# Editing a nanobody against a putative chitinase from Deinococcus

The target, a putative chitinase from Deinococcus: MITAQLLNTLCPRLAPARATEIAQGLQTAAIPAGITTPARAAAFVAQLAHESCAFQYSEEIWGPTDAQRRYEGRADLGNTQKGDGYRYRGRGWIQLTGRHNYRRFGQKLGLDLEGNPDLAARADVAAKLAAAYWTDRGLNAYADQGDFREITRRINGGYNGLADRERYYGLASTFLASQPAQAGRVFLIDGGGKEVLWNGQPTKYGGVDLNKELVEQLRLVYPAPGGPWTYEGLKVWRRQNGDLVLERAK

The starting nanobody, numbered sequentially rather than by an antibody scheme: QVQLVESGGGLVQAGGSLRLSCAASGSISSAYFAGWYRQAPGKQRELVAAIISSGSTEYADSVKGRFTISRDNAKNTVYLQMNSLKPGDTAVYYCNLDRLEGFRVREYWGQGTQVTVSS

This is the structural model for those sequences.
Amino acid sequence: MITAQLLNTLCPRLAPARATEIAQGLQTAAIPAGITTPARAAAFVAQLAHESCAFQYSEEIWGPTDAQRRYEGRADLGNTQKGDGYRYRGRGWIQLTGRHNYRRFGQKLGLDLEGNPDLAARADVAAKLAAAYWTDRGLNAYADQGDFREITRRINGGYNGLADRERYYGLASTFLASQPAQAGRVFLIDGGGKEVLWNGQPTKYGGVDLNKELVEQLRLVYPAPGGPWTYEGLKVWRRQNGDLVLERAK
Amino acid sequence: QVQLVESGGGLVQAGGSLRLSCAASGSISSAYFAGWYRQAPGKQRELVAAIISSGSTEYADSVKGRFTISRDNAKNTVYLQMNSLKPGDTAVYYCNLDRLEGFRVREYWGQGTQVTVSS
């Protein structure tokens, strides 16, 4: 759903290889965050495009300005140790800033971002941070309601840049609405290695709760033929005819 | 987007007083830093007075005891009371404020107000 083509629609000057890298990171992070509908995905990428200057910067450009000098010792950032202002400058698509935020979101991701802050600027980690922030702010519910203004308010405490964010949102919504429907059967590999057509009913399969919501997520994650990919306890293939094939990863 | 508009500048005789106001178009209650800078012709911009969210204040040595910064979060306004003005206080005065918006620190500047102190 979040593809290089979507990102290039929002951000025409983004180089194709960079758009692919960013889109792969964002799509991978979006799945566990439940950013798996067109409404949620459109709102998510629109906000990130605004916050990152069309994905041009994953790290704050350091002068320092007077505001940047004040990062040092700043209590609301948790920058209580010498050198913290520069060390914990903004990184990623959401511009994660401050020792406290690096520690808190590092813990959410299972990464030592406090000890290794440069990781937050990597496209894959930056995407995980953006998805974690989205989840922390409960933004999926507002995306489902089409309440993009409330999403904006919850992200920045007001409506700063709303016109620009809405421009991205319109572009993303239009692009996603124009995408072909993804159709196909779902096959499960049984204990004898044979493909068995899934009947569409909720099923325990290899420790995973297989249901229509999970299948929709897999079709969004893997929109083109290929595989195998690993998704939680499953190996996943997508055939050229649109069929999914699922196998237990263990 | 926060917009800052300064007012209260003008021409004043040495020894006089002025009160500068900086009206913000959005809430300042979440701003960590609010301050006044000044820039005289041919000189670099310098911090004159600052107030942070805790209420702590800081002043340039040249204005200590003469200038007082304050903020009124209910009115979204930052003030600079300038007493015992000297010709050396002649400058364009700029309001500056920062806010943590999401995780990002954003800095805002006004367009400035002229203060001219005649001898």
């Amino acid at each position: 759903m979040i593809t290089a083509q979507l990102l290039n629609t929002l951000c025409p000057r983004l180089a194709p290889a960079r758009a692919t890298e960013i889109a792969q990171g964002l799509q991978t992070a979006a799945i566990p965050a439940g950013i798996t509908t067109p409404a949620r995905a459109a709102a998510f990428v629109a906000q990130l495009a605004h916050e990152s200057c069309a994905f041009q910067y994953s790290e704050e450009i350091w002068g320092p300005t007077d505001a940047q000098r004040r990062y040092e010792g700043r209590a609301d950032l948790g920058n209580t140790q010498k050198g913290d202002g520069y060390r914990y400058r903004g990184r990623g698509w959401i511009q994660l800033t401050g020792r406290h935020n690096y520690r808190r979101f590092g813990q959410k991701l299972g990464l030592d971002l406090e000890g290794n802050p440069d990781l937050a600027a990597r496209a894959d980690v930056a995407a995980k941070l953006a998805a974690a922030y989205w989840t922390d702010r409960g933004l999926n519910a507002y995306a489902d309601q089409g309440d993009f203004r409330e999403i904006t308010r919850r992200i920045n405490g007001g409506y700063n840049g709303l016109a620009d964010r809405e421009r991205y949102y319109g572009l993303a919504s239009t692009f996603l609405a124009s995408q072909p429907a993804q159709a196909g059967r779902v096959f499960l590999i049984d204990g004898g290695g044979k493909e068995v057509l899934w009947n569409g009913q909720p099923t325990k399969y290899g420790g995973v709760d297989l249901n229509k919501e999970l299948v929709e997520q897999l079709r969004l994650v893997y929109p083109a033929p290929g595989g195998p990919w690993t998704y939680e306890g499953l190996k996943v293939w997508r055939r050229q005819n649109g069929d999914l094939v699922l196998e237990r990863a263990k | 987007q926060v917009q800052l508009v300064e007012s209260g500048g003008g021409l004043v005789q040495a020894g006089g007083s002025l009160r500068l106001s900086c009206a913000a178009s959005g809430s300042i209650s979440s701003a960590y830093f609010a301050g006044w800078y000044r820039q005289a012709p041919g000189k670099q911009r310098e911090l004159v007075a600052a107030i942070i969210s805790s209420g702590s204040t800081e002043y340039a040595d040249s204005v200590k005891g003469r200038f007082t910064i304050s903020r009124d979060n209910a009115k979204n306004t930052v003030y600079l009371q300038m007493n015992s003005l000297k010709p050396g206080d002649t400058a364009v005065y700029y309001c500056n404020l920062d806010r943590l918006e999401g995780f990002r620190v954003r800095e805002y500047w006004g367009q400035g107000t002229q203060v001219t102190v005649s001898s």

All structures and binding outcomes here were predicted by computation, and none was measured.

## Candidate 1: D98A

The first edit put alanine at D98 in the binder's CDR3 loop, where the aspartate formed salt bridges with target R70 and R74. With D98A, the predicted association with the target seemed to deteriorate sharply.

The binder could no longer be placed reliably. Removing a negative charge shared by two arginines probably took away an anchor, and the starting design remained the running best.

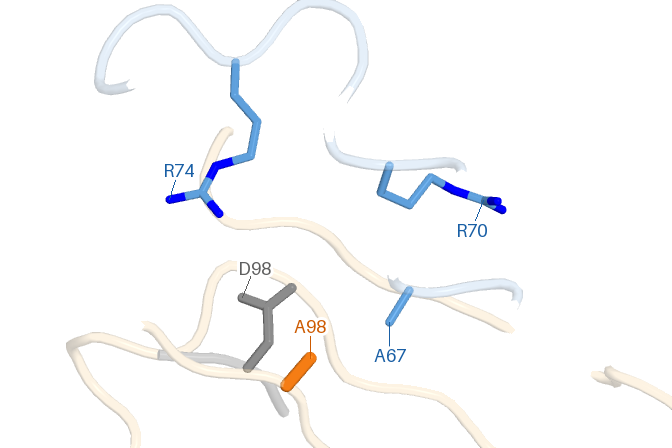
D98A beside target A67, R70 and R74, with the old side chain in gray, the new one in orange and target residues in blue. Only one of the repeated predictions is pictured each time, with dashes for its possible hydrogen bonds; a bond that most other predictions lack is treated as absent in the text.

## Candidate 2: F103L

Leucine replaced F103 in CDR3, whose ring nestled among target I94, L96, N101, F105 and Y133 while its backbone hydrogen-bonded to T97. Relative to the running best, F103L seemed to favor complex formation in the prediction.

Leucine kept those contacts except N101 and added a backbone-to-backbone hydrogen bond with target T97. Elsewhere, binder V105 reached target L77, while binder Y37 stopped resting against target D66. A smaller, more flexible side chain may have let the loop settle better into this largely hydrophobic pocket. The edit was carried forward.

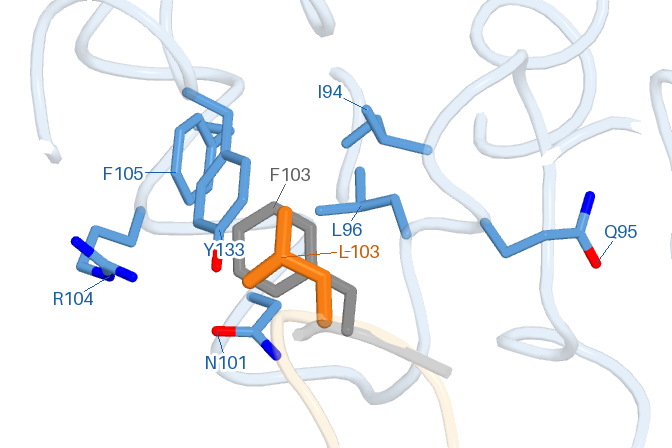
F103L among target I94, Q95, L96, N101, R104, F105 and Y133.

## Candidate 3: Y32F

This edit removed the hydroxyl from Y32, a CDR1 residue lying against target R74. Where Y32F was made, the binder's predicted affinity fell steeply.

No dependable arrangement of the complex emerged. The hydroxyl may have suited the charged surroundings, though it had shown no specific hydrogen bond that would explain so large a loss. Tyrosine stayed.

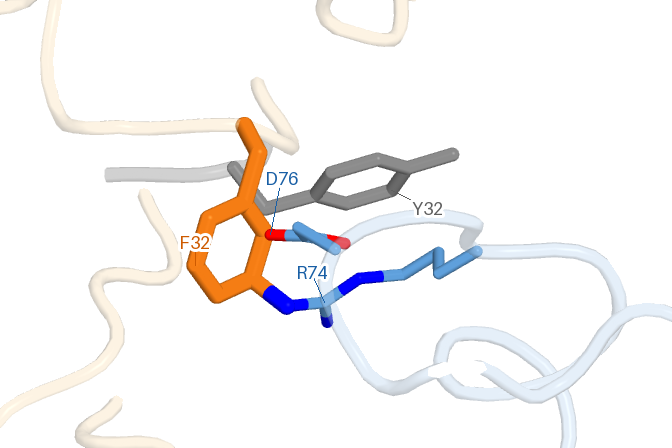
Y32F beside target R74 and D76.

## Candidate 4: A34V

Valine replaced A34, a CDR1 residue with no lasting contact with the target. The modelled interface after A34V was plausibly more stable.

Valine made no lasting contact either, while binder Y37 traded its hydrogen bond to target D66 for renewed close contact with it. The extra bulk might have adjusted the nanobody's own packing, but the contacts did not establish a cause. A34V joined F103L in the running best.

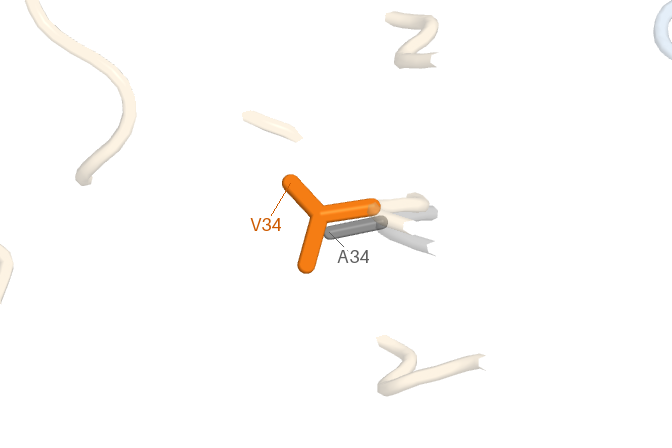
A34V, with no target residue near enough to be drawn.

## Candidate 5: N96F

At the base of CDR3, N96 hydrogen-bonded to target R70, and this candidate swapped it for phenylalanine. Against the target, the N96F form was predicted to perform far worse than the running best.

The ring touched R70 but could not replace the hydrogen bond, and binder E107 lost its salt bridge to the same arginine. A bulky nonpolar group apparently disturbed the polar network around R70, and the edit was dropped.

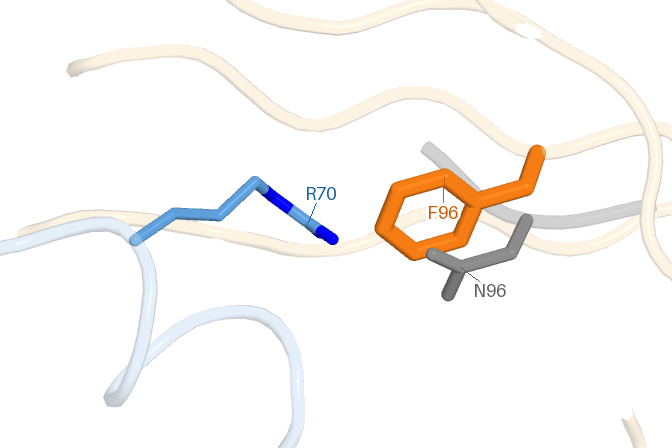
N96F beside target R70.

## Candidate 6: E107T

Threonine replaced E107 in CDR3, which leaned on target A67 and formed a salt bridge with R70. With E107T, the computed association with the target seemed to deteriorate.

Threonine kept the A67 contact without the salt bridge, and binder Y37 regained its hydrogen bond to target D66. The cost may have come from having less negative charge near R70, rather than from losing that particular bridge. The running best was unchanged.

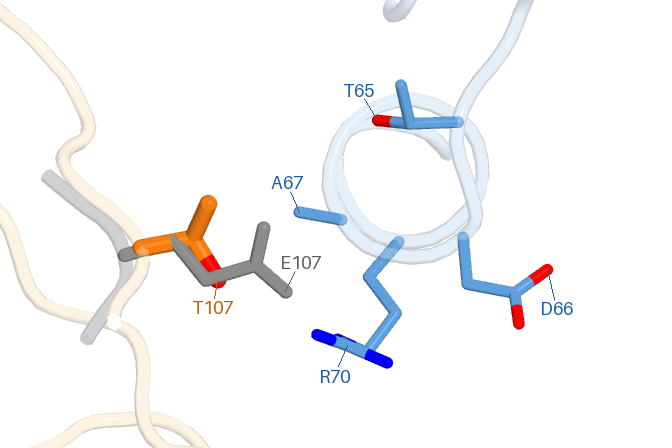
E107T beside target T65, D66, A67 and R70.

## Candidate 7: F33E

In CDR1, the ring of F33 rested against target R70, and this edit turned it into glutamate. Relative to the running best, F33E seemed to strongly disfavor formation of the modelled complex.

The prediction gave no trustworthy placement for the binder. An acid beside an arginine can look attractive, but R70 already had acidic partners and probably benefited more from a broad nonpolar surface here. The edit was discarded.

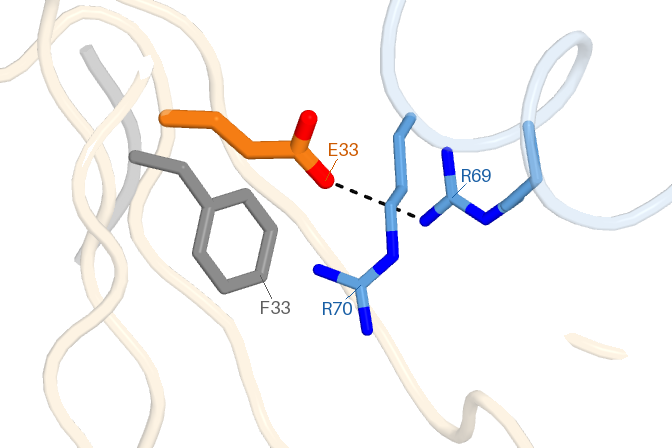
F33E beside target R69 and R70.

## Candidate 8: I52L

I52 in CDR2, which had no persistent target contact, became its isomer leucine. Where I52L was made, the binder's expected affinity was roughly preserved.

Leucine likewise found no steady partner, so a conservative swap here presumably changed little that the target could sense. The running best kept isoleucine.

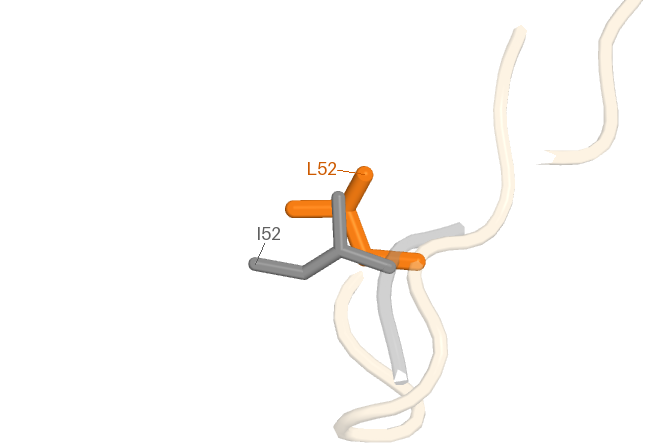
I52L, with no target residue close enough to appear.

## Candidate 9: F33Y

This candidate added a hydroxyl to binder F33, the CDR1 ring against target R70. The predicted interface after F33Y was plausibly less stable.

Tyrosine still lay against R70, so the contacts did not explain the decline. Taken with F33E, the result suggested that this position preferred a wholly nonpolar side chain, and phenylalanine was retained.

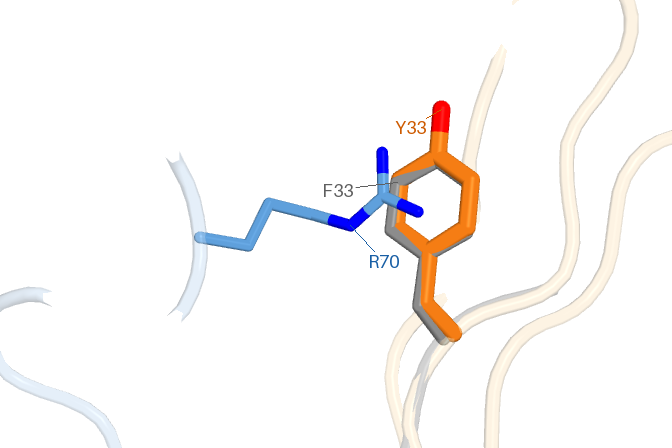
F33Y beside target R70.

## Candidate 10: Y32E

Glutamate replaced binder Y32, which in the running best touched both R74 and D76 of the target. Against the target, the Y32E form was computed to perform far worse than the running best.

Glutamate stayed against R74 and formed a salt bridge with it, but also sat near the like charge of D76. Binder F33 and L47 picked up target R69, and binder S53 hydrogen-bonded to the backbone of target E72. Meanwhile, binder Y37 and E101 lost their packing against target D66 and N156, respectively, and binder L103 lost a hydrogen bond to target T97. Repulsion and the missing ring probably outweighed the new bridge, and the edit was not kept.

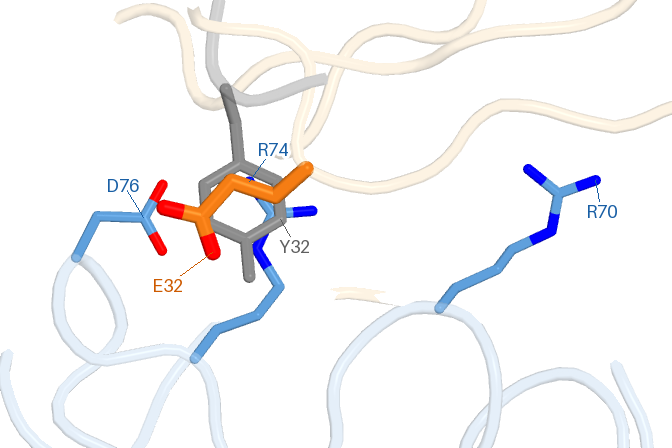
Y32E beside target R70, R74 and D76.

## Candidate 11: Y32Q

Next, glutamine took the place of binder Y32 against target R74 and D76. With Y32Q, the modelled association with the target seemed to deteriorate greatly.

Glutamine touched both residues, and binder E101 gained a hydrogen bond to target N160, while binder L100 lost contact with target L77. Since glutamine is neutral, repulsion alone could not account for this position's sensitivity. A flexible polar chain was apparently no substitute for tyrosine's flat ring, which stayed.

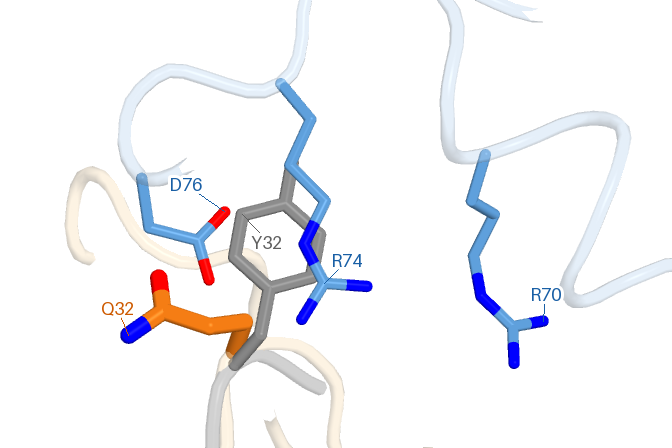
Y32Q beside target R70, R74 and D76.

## Candidate 12: S54D and E107D

Two binder positions became aspartate together: S54 in CDR2, which had no regular target contact, and E107 in CDR3, which touched target A67 and bridged to R70. Relative to the running best, the pair seemed to favor complex formation in the prediction.

D54 made no regular contact either, and D107 kept A67 but lost the salt bridge, so the contacts offered no clear explanation. Unlike threonine, aspartate preserved the charge at 107, and the extra acid at 54 may have helped attract the target's arginines from a distance. Neither edit could be credited alone, and both were carried forward.

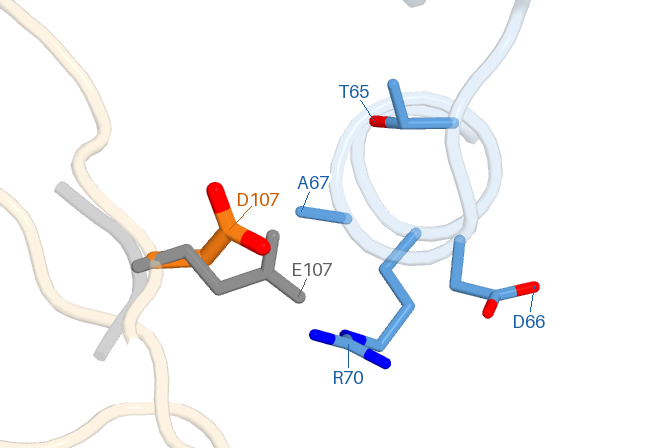
E107D beside target T65, D66, A67 and R70.

## Candidate 13: Y32V

Valine replaced binder Y32, which lay against target R74 in the new running best. Where Y32V was made, the binder's computed affinity dropped sharply.

The complex had no reliable predicted geometry. Short, branched valine offered neither an aromatic face nor a polar tip, and the substitutions at this position together suggested that both were needed. The edit was set aside.

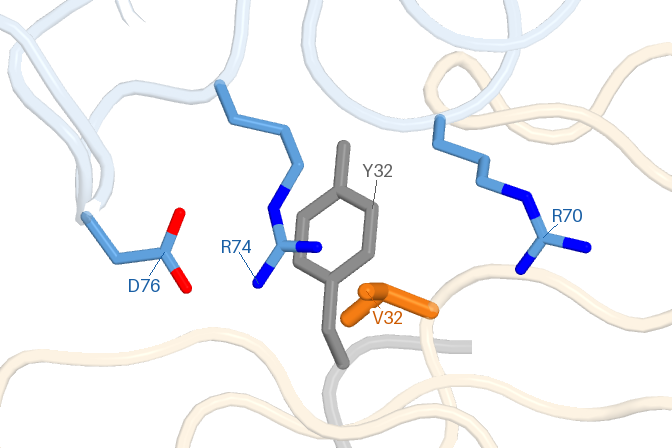
Y32V beside target R70, R74 and D76.

## Candidate 14: R104W

Tryptophan replaced the binder's R104, a CDR3 residue that lay along target Q95 and held target E51 through a salt bridge and a hydrogen bond to its backbone. The modelled interface after R104W was plausibly much less stable.

Tryptophan kept the Q95 contact but lost both links to E51. Bulk probably could not stand in for arginine's positive charge and hydrogen-bond donors, and arginine remained.

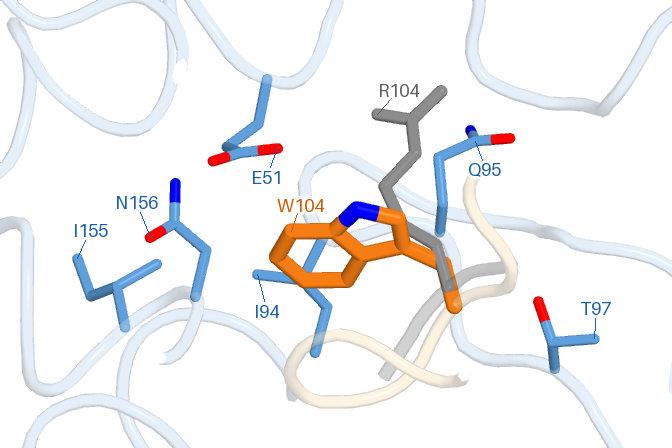
Binder R104W among target E51, I94, Q95, T97, I155 and N156.

## Candidate 15: D98E

This edit lengthened binder D98, the CDR3 partner of target R70 and R74, by one methylene group. Against the target, the D98E form was predicted to perform far worse than the running best.

Glutamate kept both salt bridges and reached target A67, and binder Y37 gained a hydrogen bond to target D66. However, binder V105 lost contact with target R74, and binder Y108 lost its hydrogen bond to target N160. Fitting in the longer chain may have displaced the rest of the loop, so the same charge was not enough. Aspartate stayed.

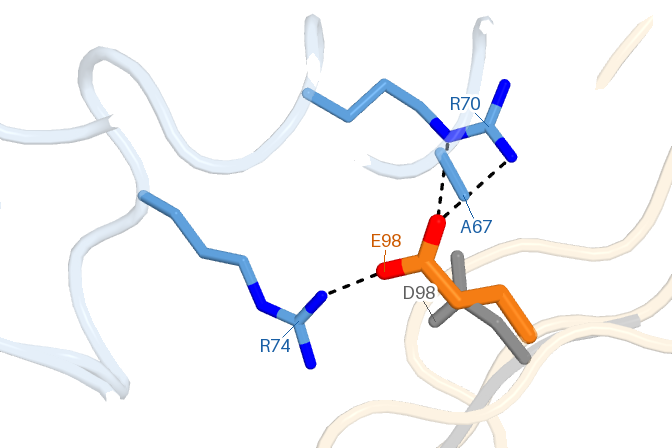
D98E beside target A67, R70 and R74.

## The final design: A34V, S54D, F103L and E107D

Candidate 12 was the best overall, with a confidently modelled interface and predicted binding far better than that of the starting nanobody.

Its sequence: QVQLVESGGGLVQAGGSLRLSCAASGSISSAYFVGWYRQAPGKQRELVAAIISDGSTEYADSVKGRFTISRDNAKNTVYLQMNSLKPGDTAVYYCNLDRLEGLRVRDYWGQGTQVTVSS

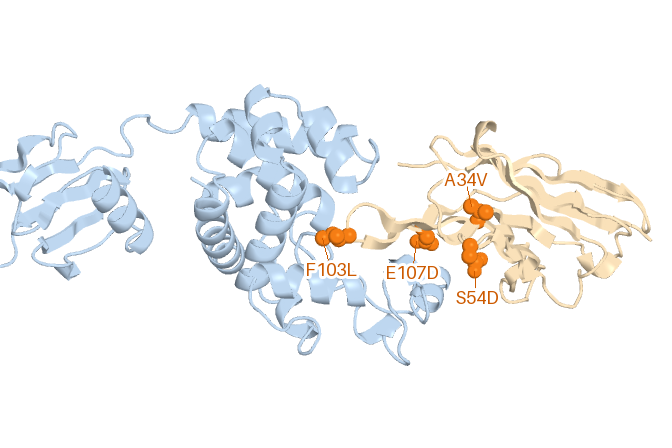
The whole final complex, with the target in pale blue, the binder in pale orange and the side chains changed by A34V, S54D, F103L and E107D as orange spheres.

## What this target wants from a binder

The predictions favored a closely fitted set of binder residues around target R70 and R74: a short acid at 98, a small hydrogen-bonding side chain at 96, tyrosine at 32 and phenylalanine at 33. An acid at 107 also appeared useful, even without a direct salt bridge.

Elsewhere in CDR3, they favored leucine over phenylalanine at 103, in the pocket lined by target I94, L96, F105 and Y133, and arginine at 104 to engage target E51. Among binder positions without steady target contact, valine helped at 34, leucine was tolerated at 52, and aspartate at 54 was seen only as part of a favorable pair.

The predictions argued against removing or lengthening the acid at binder position 98, putting large aromatics at 96 or 104, adding polarity at 33, or replacing Y32. Above all, they disfavored trading the binder's aromatic rings for acids merely because a target arginine lay nearby.